Designing a nanobody against Borrelia recurrentis RimP

The target is ribosome maturation factor RimP from Borrelia recurrentis: MVKISDNSEIYDLIKDVTYLLGISIIEINTFRKRDEFKIQIVLYKSDNFSVDMLCDLHKMILLKLEAVLKYNVSLEISTPGINRKIKSDREFKIFEGKKIKLMLNNDFEEGFILRAERDGFIFKTEYKKVKILYSNVKKAKLS

The starting binder is this nanobody: QVQLQESGGGLVQPGGSLRLSCAASGFTSDNYVMSWVRQAPGEGREWVSRIKSADDKTYYADSVKGRFTIARDNVKNTLYLLMDSLKSDDTAVYYCARNDITDPGRRMTLYWGQGTQVTVSS

Here is the predicted structure of the unmutated complex.
Amino acid sequence: MVKISDNSEIYDLIKDVTYLLGISIIEINTFRKRDEFKIQIVLYKSDNFSVDMLCDLHKMILLKLEAVLKYNVSLEISTPGINRKIKSDREFKIFEGKKIKLMLNNDFEEGFILRAERDGFIFKTEYKKVKILYSNVKKAKLS
Amino acid sequence: QVQLQESGGGLVQPGGSLRLSCAASGFTSDNYVMSWVRQAPGEGREWVSRIKSADDKTYYADSVKGRFTIARDNVKNTLYLLMDSLKSDDTAVYYCARNDITDPGRRMTLYWGQGTQVTVSS
Repeated sequence: MVKISDNSEIYDLIKDVTYLLGISIIEINTFRKRDEFKIQIVLYKSDNFSVDMLCDLHKMILLKLEAVLKYNVSLEISTPGINRKIKSDREFKIFEGKKIKLMLNNDFEEGFILRAERDGFIFKTEYKKVKILYSNVKKAKLS
Repeated sequence: QVQLQESGGGLVQPGGSLRLSCAASGFTSDNYVMSWVRQAPGEGREWVSRIKSADDKTYYADSVKGRFTIARDNVKNTLYLLMDSLKSDDTAVYYCARNDITDPGRRMTLYWGQGTQVTVSS
């Protein structure tokens, strides 16, 4: 049985592979173009990905998708780069421990996501450790 | 614009040898992994060997280890698969595949050639 999946179905297909390896799925984007189903997945692991790990992940994910979709699948995988904007409150939990550039008013300040909580996160700099409510964040991006 | 073209397939008797070639053109990244992937009739795809551009480190599937050798020529942008001691189980279409890795974000895109048939039959 083959069905064209929306993003949640693609997430469900691959989440057990990524979960067992300690890998978070950040984004899934899908596009249908003629005879091709293009799928873009952004993956994150707190340690860096080796080239060998990226190749193995690409292979495993591609094979799972092709087994279900029965279309020509074009798979692209990537990791979040420097300056990627943090797009949701959930991502503060995913990026726990990472260095960020944070804008509350008109100034950027660099620090770390020490711990993410339901309504905000603990932001640690060289000089302070303070809770920041998500509602007060104007912009945050990976550093 | 990017292209992978395989050649060197054919009919060979068991115990024989073949050398496959894959010419790469149009690629601009120096950071890539190239693989030989085979598919027998009615079977799934099998990654039989790969090589990394950065350090030429290789991998071989157990089914071909000791019999197949992957190599590349950076001047000619050509990947080779030297196949020795061929068996009937090696009969398949052999594809050249290339994982290009581009920054930022270590974006990995996979490209395929058209394939070349290898038939091992007495």

Residues are numbered sequentially along each chain, not by an antibody scheme. All structures and binding outcomes here are computed rather than measured.

The site combines a target helix, spanning Val51 to Glu66, with a strand from Leu75 to Ser78. The binder's CDR3 loop makes backbone hydrogen bonds with target Ile77 and Thr79 and sets Met108 against target Leu54, Cys55, His58 and Ile77. Around it, binder Arg45, Arg50, Lys52 and Arg107 form salt bridges with target Glu66, Asp56, Asp52 and Glu76, respectively. Each variant is built on, and compared with, the best design so far, called the template. All edits are to the binder.

Where does the prediction sort Lys52Arg, Asn99His, Met108Leu and Thr109Ser together: stronger binder, weaker binder, or no change?

Result: Stronger binder, and the new template. In CDR3, Asn99 touches only target Cys55, whereas the larger His99 ring also reaches His58 and Lys59. Binder Leu108 keeps methionine's contacts with a less flexible side chain, Arg52 in CDR2 keeps the salt bridge to target Asp52, and Ser109 only grazes the strand. Wider coverage of the helix may help, but no edit can be credited alone.

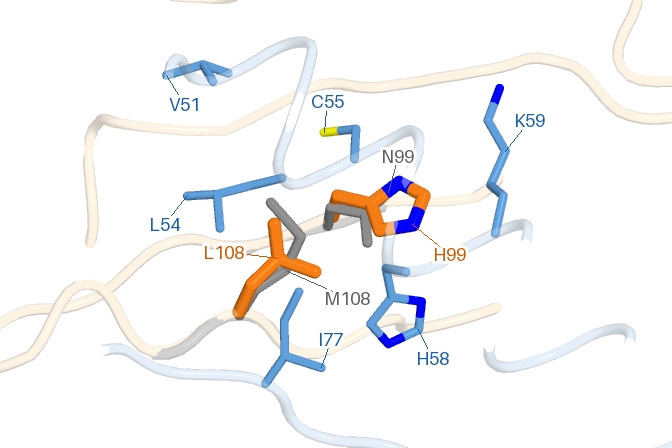
Met108Leu and Asn99His near target Cys55, His58 and Lys59, with old side chains gray, new ones orange and target residues blue. Throughout, dashed lines are the polar contacts of just the one model drawn; only those that persist from model to model count as bonds in the text.

In which direction do Arg52Lys, His99Asn, Pro104Ser and Leu108Met push predicted binding?

Result: Downward, so the template stands. Asn99 gives up target His58 and Lys59, Met108 keeps its backbone bond to target Ile77 but stops packing against it, and Ser104 finds no steady partner. Three of these edits are reversions, which suggests that the binder's Arg52, His99 and Leu108 are useful as a group.

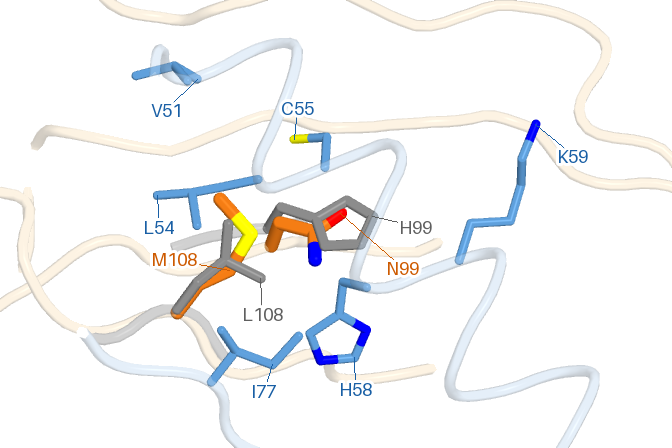
Leu108Met and His99Asn near target Cys55, His58, Lys59 and Ile77.

Is Gly105Asn expected to let the binder engage the target more strongly?

Result: No, about as strongly, and the template is unchanged. Both residues bond to target Thr79 through their backbone. Asparagine adds a hydrogen bond to the backbone of target Gly81, while binder Arg107 loses touch with target Ser78. An extra hydrogen bond need not pay, since it often replaces one to water.

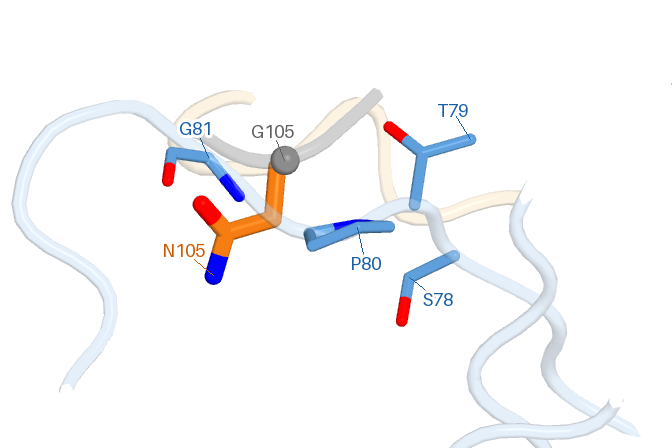
Gly105Asn beside target Ser78, Thr79, Pro80 and Gly81.

Is the variant with Pro104Ser, Gly105Asn and Arg106Leu predicted to be the better binder here?

Result: Yes, predicted better, and all three CDR3 edits carry forward. Leu106 gives up arginine's hydrogen bond to the backbone of target Phe49, stays against Leu54 and adds Thr79. Binder Asn105 preserves the backbone bonds, and Ser104 has no steady contact. A shorter, uncharged residue may suit position 106, though the edits could be acting together.

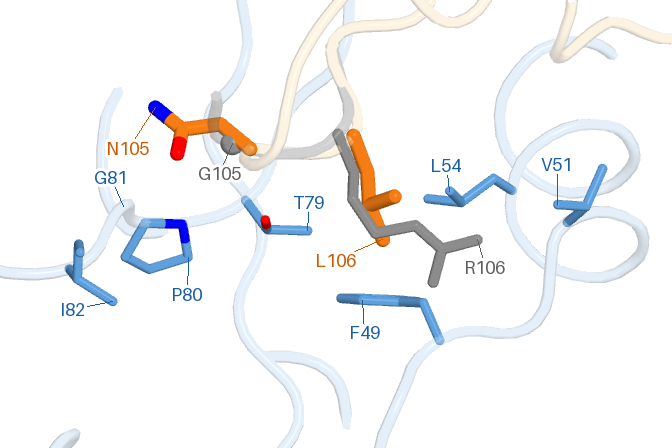
Arg106Leu and Gly105Asn near target Phe49, Leu54 and Thr79.

Which predicted bin takes Asn31Asp, Val33Ile and Ala54Asp: stronger binder, weaker binder, or no change?

Result: Weaker binder, and it is set aside. In CDR1, Ile33 reaches target Val51 as well as Cys55, while binder position 31 still only brushes Val51. Position 54, in CDR2, stays unengaged. Elsewhere, binder Arg107 loses its salt bridge to target Glu76 and its contact with Ser78, and binder Leu108 leaves target Cys55. These losses may matter, but cannot be traced to one edit.

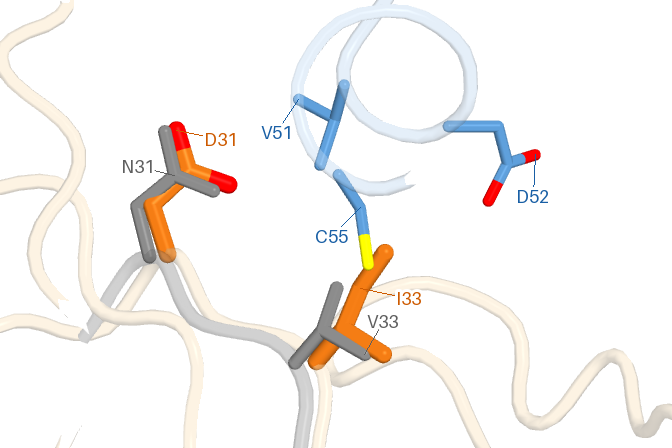
Val33Ile and Asn31Asp near target Val51, Asp52 and Cys55.

In which direction do Asp30Ser, Val33Ile, Ala54Asp and Asp103Gly push modelled binding?

Result: Slightly upward, making this the template. Ile33 again adds target Val51, and the other edited positions have no steady contacts before or after. The same contacts with target Ser78 and Cys55 lapse, but this time binder Arg107 keeps its salt bridge. The variant also sheds negative charge overall, where the previous one adds it, which may suit a site bearing several acidic residues.

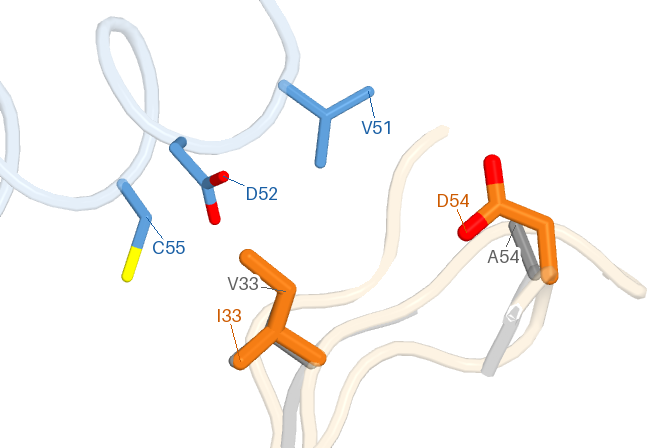
Val33Ile and Ala54Asp with target Val51, Asp52 and Cys55.

Will Asp56Gly, Leu108Met and Leu110Pro let the modelled binder engage the target more strongly?

Result: No, far less strongly, and none is kept. Leu110 rests against target His58, but proline lies against Leu75 and Glu76 instead. Binder Met108 also loses target His58 while gaining Cys55, and binder position 56 has no steady partner either way. Losing the hold on His58 is a plausible cause, as is proline's constraint on the backbone.

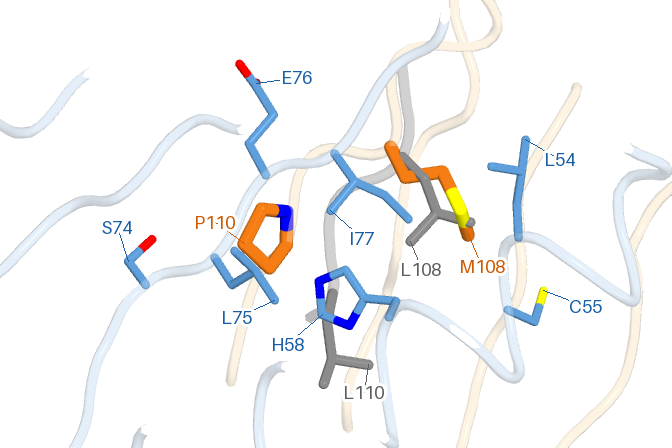
Leu108Met and Leu110Pro near target His58, Leu75, Glu76 and Ile77.

Is the Leu106Val variant predicted to be the better binder here?

Result: No, predicted worse, so leucine stays. Valine still meets target Leu54 but no longer reaches Thr79. That contact need not be the cause: valine also branches right beside the backbone, which may sit awkwardly in this stretch of CDR3.

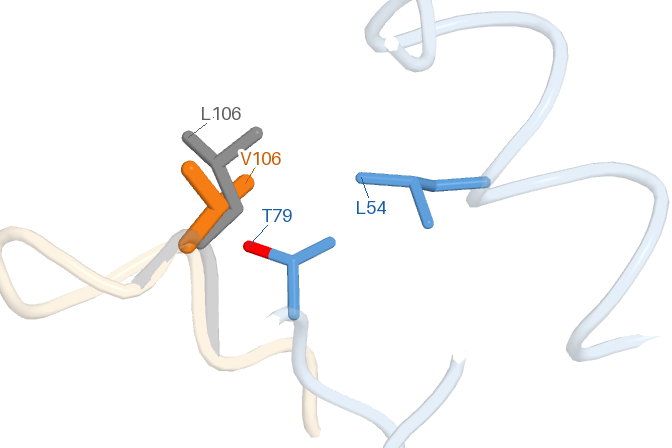
Leu106Val beside target Leu54 and Thr79.

Do Ile33Ala, Arg50Asn and Leu108His sort as a predicted stronger binder, weaker binder, or no change?

Result: A far weaker binder, which is dropped. No reliable pose emerges, so only the old contacts can guide us. In the template, Ile33 touches target Val51 and Cys55, binder Arg50 pairs with target Asp52 and Asp56, and binder Leu108 sits between helix and strand. The edits probably undermine both packing and charge pairing.

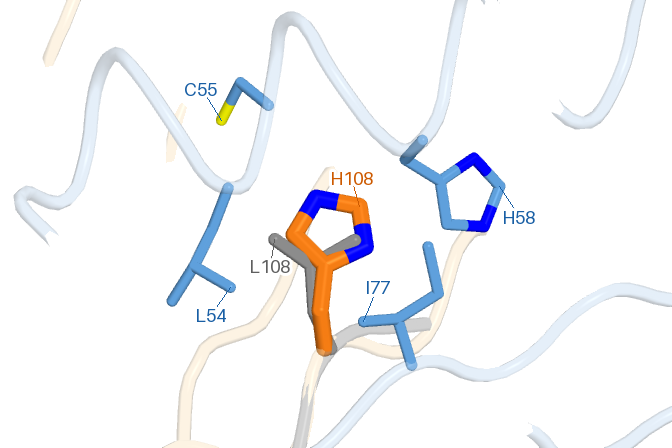
Leu108His with target Leu54, Cys55, His58 and Ile77.

In which direction do Arg50Leu, Arg107Phe and Leu110Tyr push computed binding?

Result: Steeply downward, and the template holds. The binder cannot be placed with confidence. Leucine and phenylalanine cannot replace the arginines' salt bridges to target Asp52, Asp56 and Glu76, and tyrosine brings a bulkier group to the spot facing target His58. Any of these could contribute.

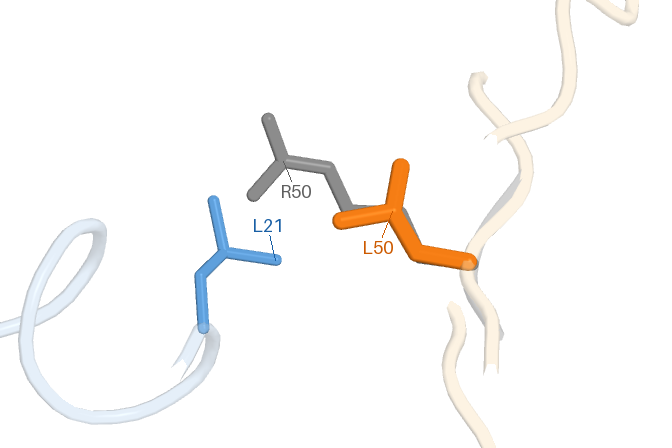
Arg50Leu with target Leu21, the old binder laid onto the new pose.

Are Arg50His, Arg52Tyr, Ile101Ala and Ser109Tyr expected to let the binder engage the target more strongly?

Result: No, far less strongly, and they are discarded. The new pose is too uncertain to read. The edits remove both arginines facing target Asp52, trim the side chain that meets target Val51, and put a large ring where serine skims the strand. Lost charge pairing is a likely contributor, though it is not isolated.

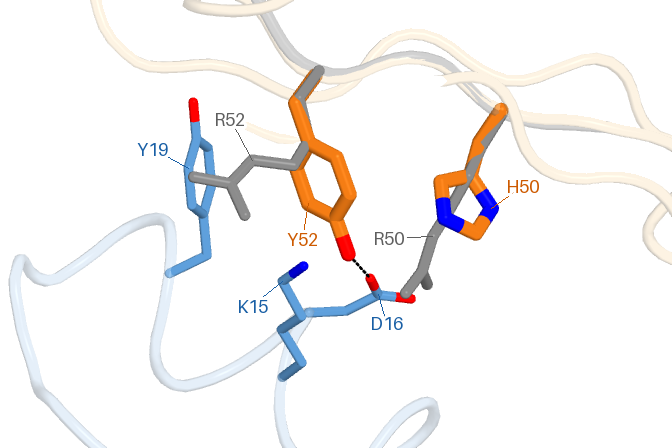
Arg52Tyr and Arg50His with target Lys15, Asp16 and Tyr19, the old binder laid onto the new pose.

Is the Leu106Gln variant predicted to be the better binder here?

Result: No, predicted comparable, and leucine remains. Glutamine keeps target Leu54 and loses Thr79. Binder Ser109 gains a hydrogen bond to target Glu76, while binder Leu108 stops packing against target Ile77. Since valine also loses Thr79 and fares worse, shape near the backbone may matter more here than that contact or hydrophobicity.

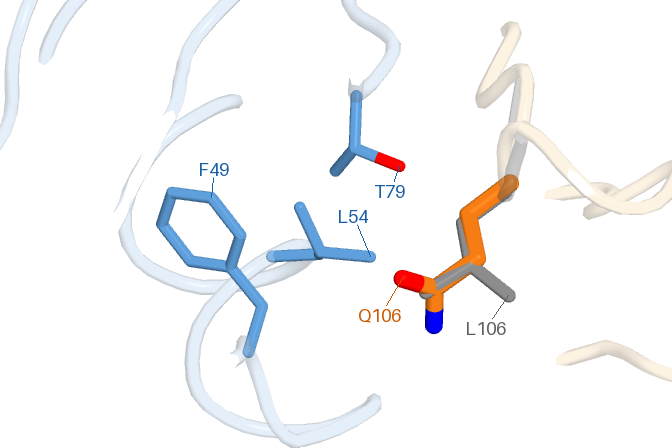
Leu106Gln near target Phe49, Leu54 and Thr79.

Where does the prediction sort Ile33Val: stronger binder, weaker binder, or no change?

Result: No change, so the template keeps isoleucine. Valine retains target Cys55 and lets go of Val51. Meanwhile binder Tyr59 gains a hydrogen bond to target Asp52, and binder Leu108 regains target Cys55. Isoleucine's extra carbon appears to be worth little on balance.

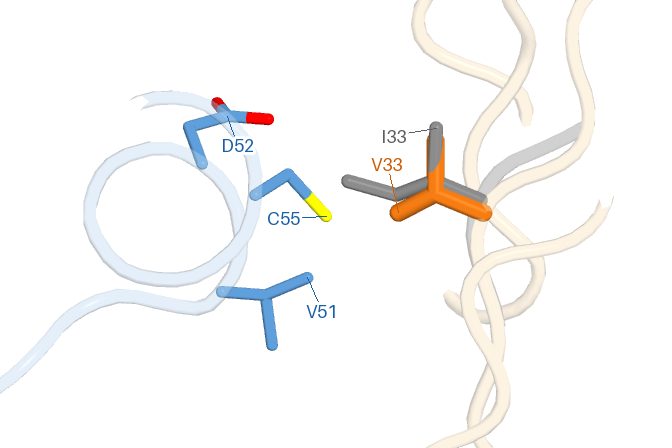
Ile33Val near target Val51, Asp52 and Cys55.

In which direction do Asn31Tyr, Ser104Val, Ser109Arg and Leu110Ala push predicted binding?

Result: Sharply downward, and the template stays. There is no trustworthy pose to inspect. The first three positions only brush the target in the template, whereas binder Leu110 leans on target His58. Alanine may be too short to keep that contact, though larger side chains at the other positions could also crowd the interface.

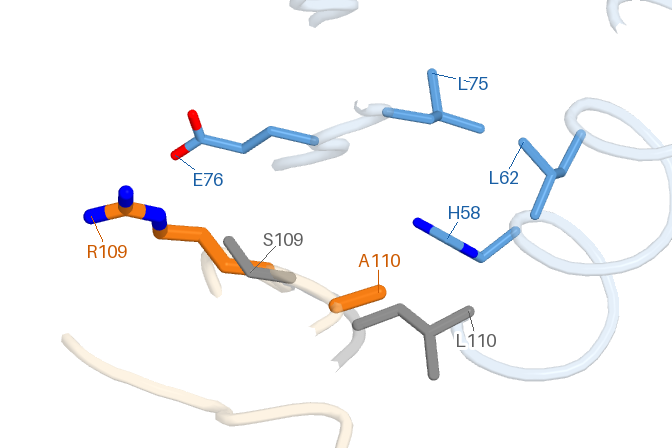
Leu110Ala and Ser109Arg with target His58, Leu62, Leu75 and Glu76.

Will Leu108Gln let the modelled binder engage the target more strongly?

Result: No, far less strongly, so leucine is retained. The variant finds no convincing placement. Leucine nestles among target Leu54, His58 and Ile77, where a polar amide would probably shed water without finding enough hydrogen bonds in return. As a lone edit, this points directly to the importance of binder position 108.

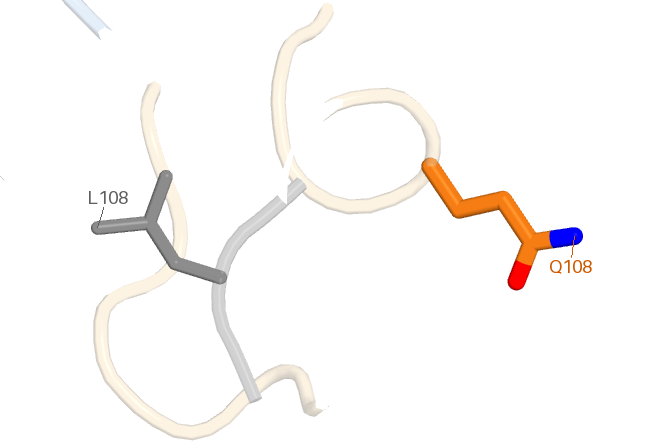
Leu108Gln, the old binder laid onto the new pose, with no target residue close enough to show.

Is the Ser29Phe variant predicted to be the better binder here?

Result: Yes, predicted slightly better, and it becomes the template. Neither residue at this CDR1 position touches the target steadily. Elsewhere, the binder's framework residues Gln39 and Arg45 pick up target Asn72, and Arg45 adds a backbone hydrogen bond to target Glu66. Binder Ile33 loses its packing, and His99 leaves target His58. The effect seems indirect, and the contacts do not show how it arises.

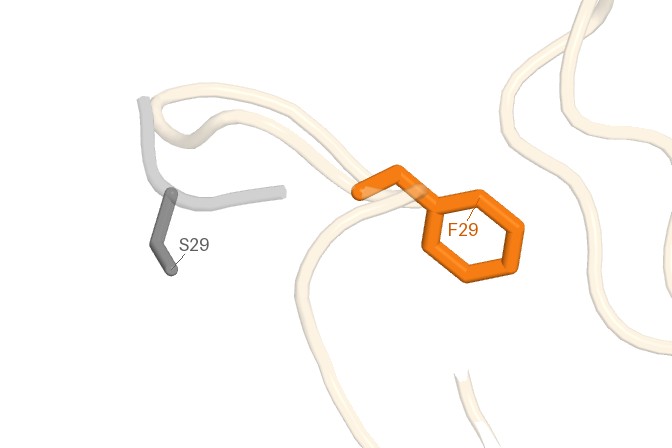
Ser29Phe, the old binder laid onto the new pose, with no target residue near enough to draw.

Which predicted bin takes Tyr59His: stronger binder, weaker binder, or no change?

Result: No change, and the CDR2 tyrosine stays. Its hydrogen bond to target Asp52 dwindles to a glancing contact with the shorter histidine, while binder Arg52 gains packing against that aspartate. The bond may be dispensable because binder Arg50 and Arg52 already engage the same carboxylate.

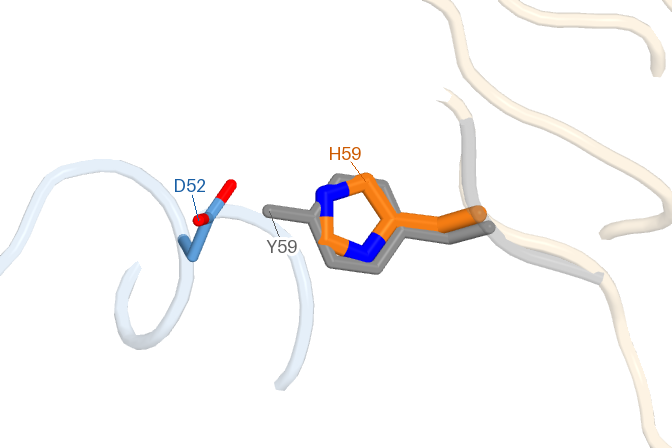
Tyr59His beside target Asp52.

In which direction does Leu108Arg push computed binding?

Result: Far downward, leaving the template as it is. No dependable pose is found. Arginine is long and charged, and probably cannot be accommodated where leucine fits among target Leu54, Cys55, His58 and Ile77. This agrees with the glutamine and histidine variants at the same position.

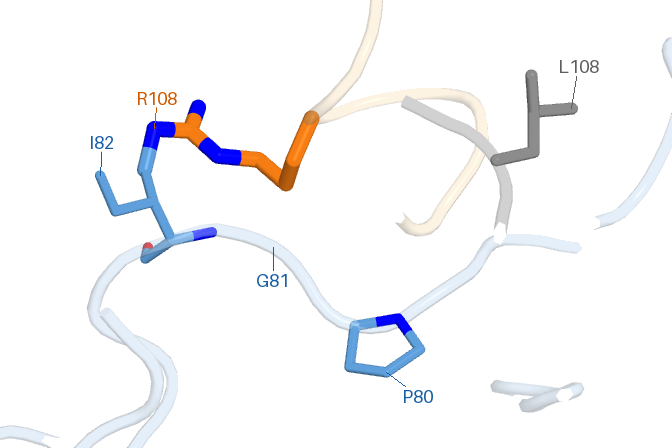
Leu108Arg with target Pro80, Gly81 and Ile82, the old binder laid onto the new pose.

The best design overall is the template that gains Ser29Phe. It also carries Asp30Ser, Val33Ile, Lys52Arg, Ala54Asp, Asn99His, Asp103Gly, Pro104Ser, Gly105Asn, Arg106Leu, Met108Leu and Thr109Ser. It is predicted to bind far better than the starting nanobody, with a confidently modelled interface.

Its sequence is: QVQLQESGGGLVQPGGSLRLSCAASGFTFSNYIMSWVRQAPGEGREWVSRIRSDDDKTYYADSVKGRFTIARDNVKNTLYLLMDSLKSDDTAVYYCARHDITGSNLRLSLYWGQGTQVTVSS

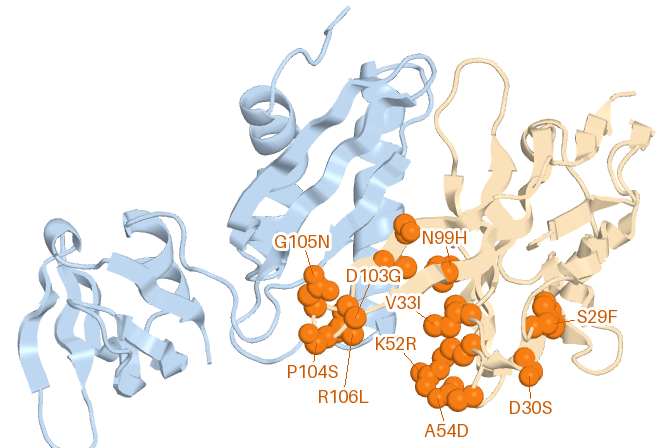
The whole final complex, with the target pale blue, the binder pale orange and side chains that differ from the start as orange spheres.

What, then, does this target want from a binder? The predictions favor a CDR3 that bonds through its backbone to target Ile77 and Thr79 and places a leucine at position 108, between helix and strand. Methionine can occupy that spot, but polar or charged residues are best avoided. They also favor binder Leu110 against target His58, although its replacements all come with other edits. At binder position 106, leucine or glutamine serves against target Leu54, while valine does less well.

Around this core, the predictions favor positive charge facing the target's acids: binder Arg50 and Arg52 at the patch formed by target Asp52 and Asp56, binder Arg45 at target Glu66, and binder Arg107 beside target Glu76. Every variant lacking Arg50 fares far worse, though none isolates it. Binder positions 33, 59 and 105 tolerate the alternatives tried singly, so they appear safer to explore than the central leucines and the arginines around them.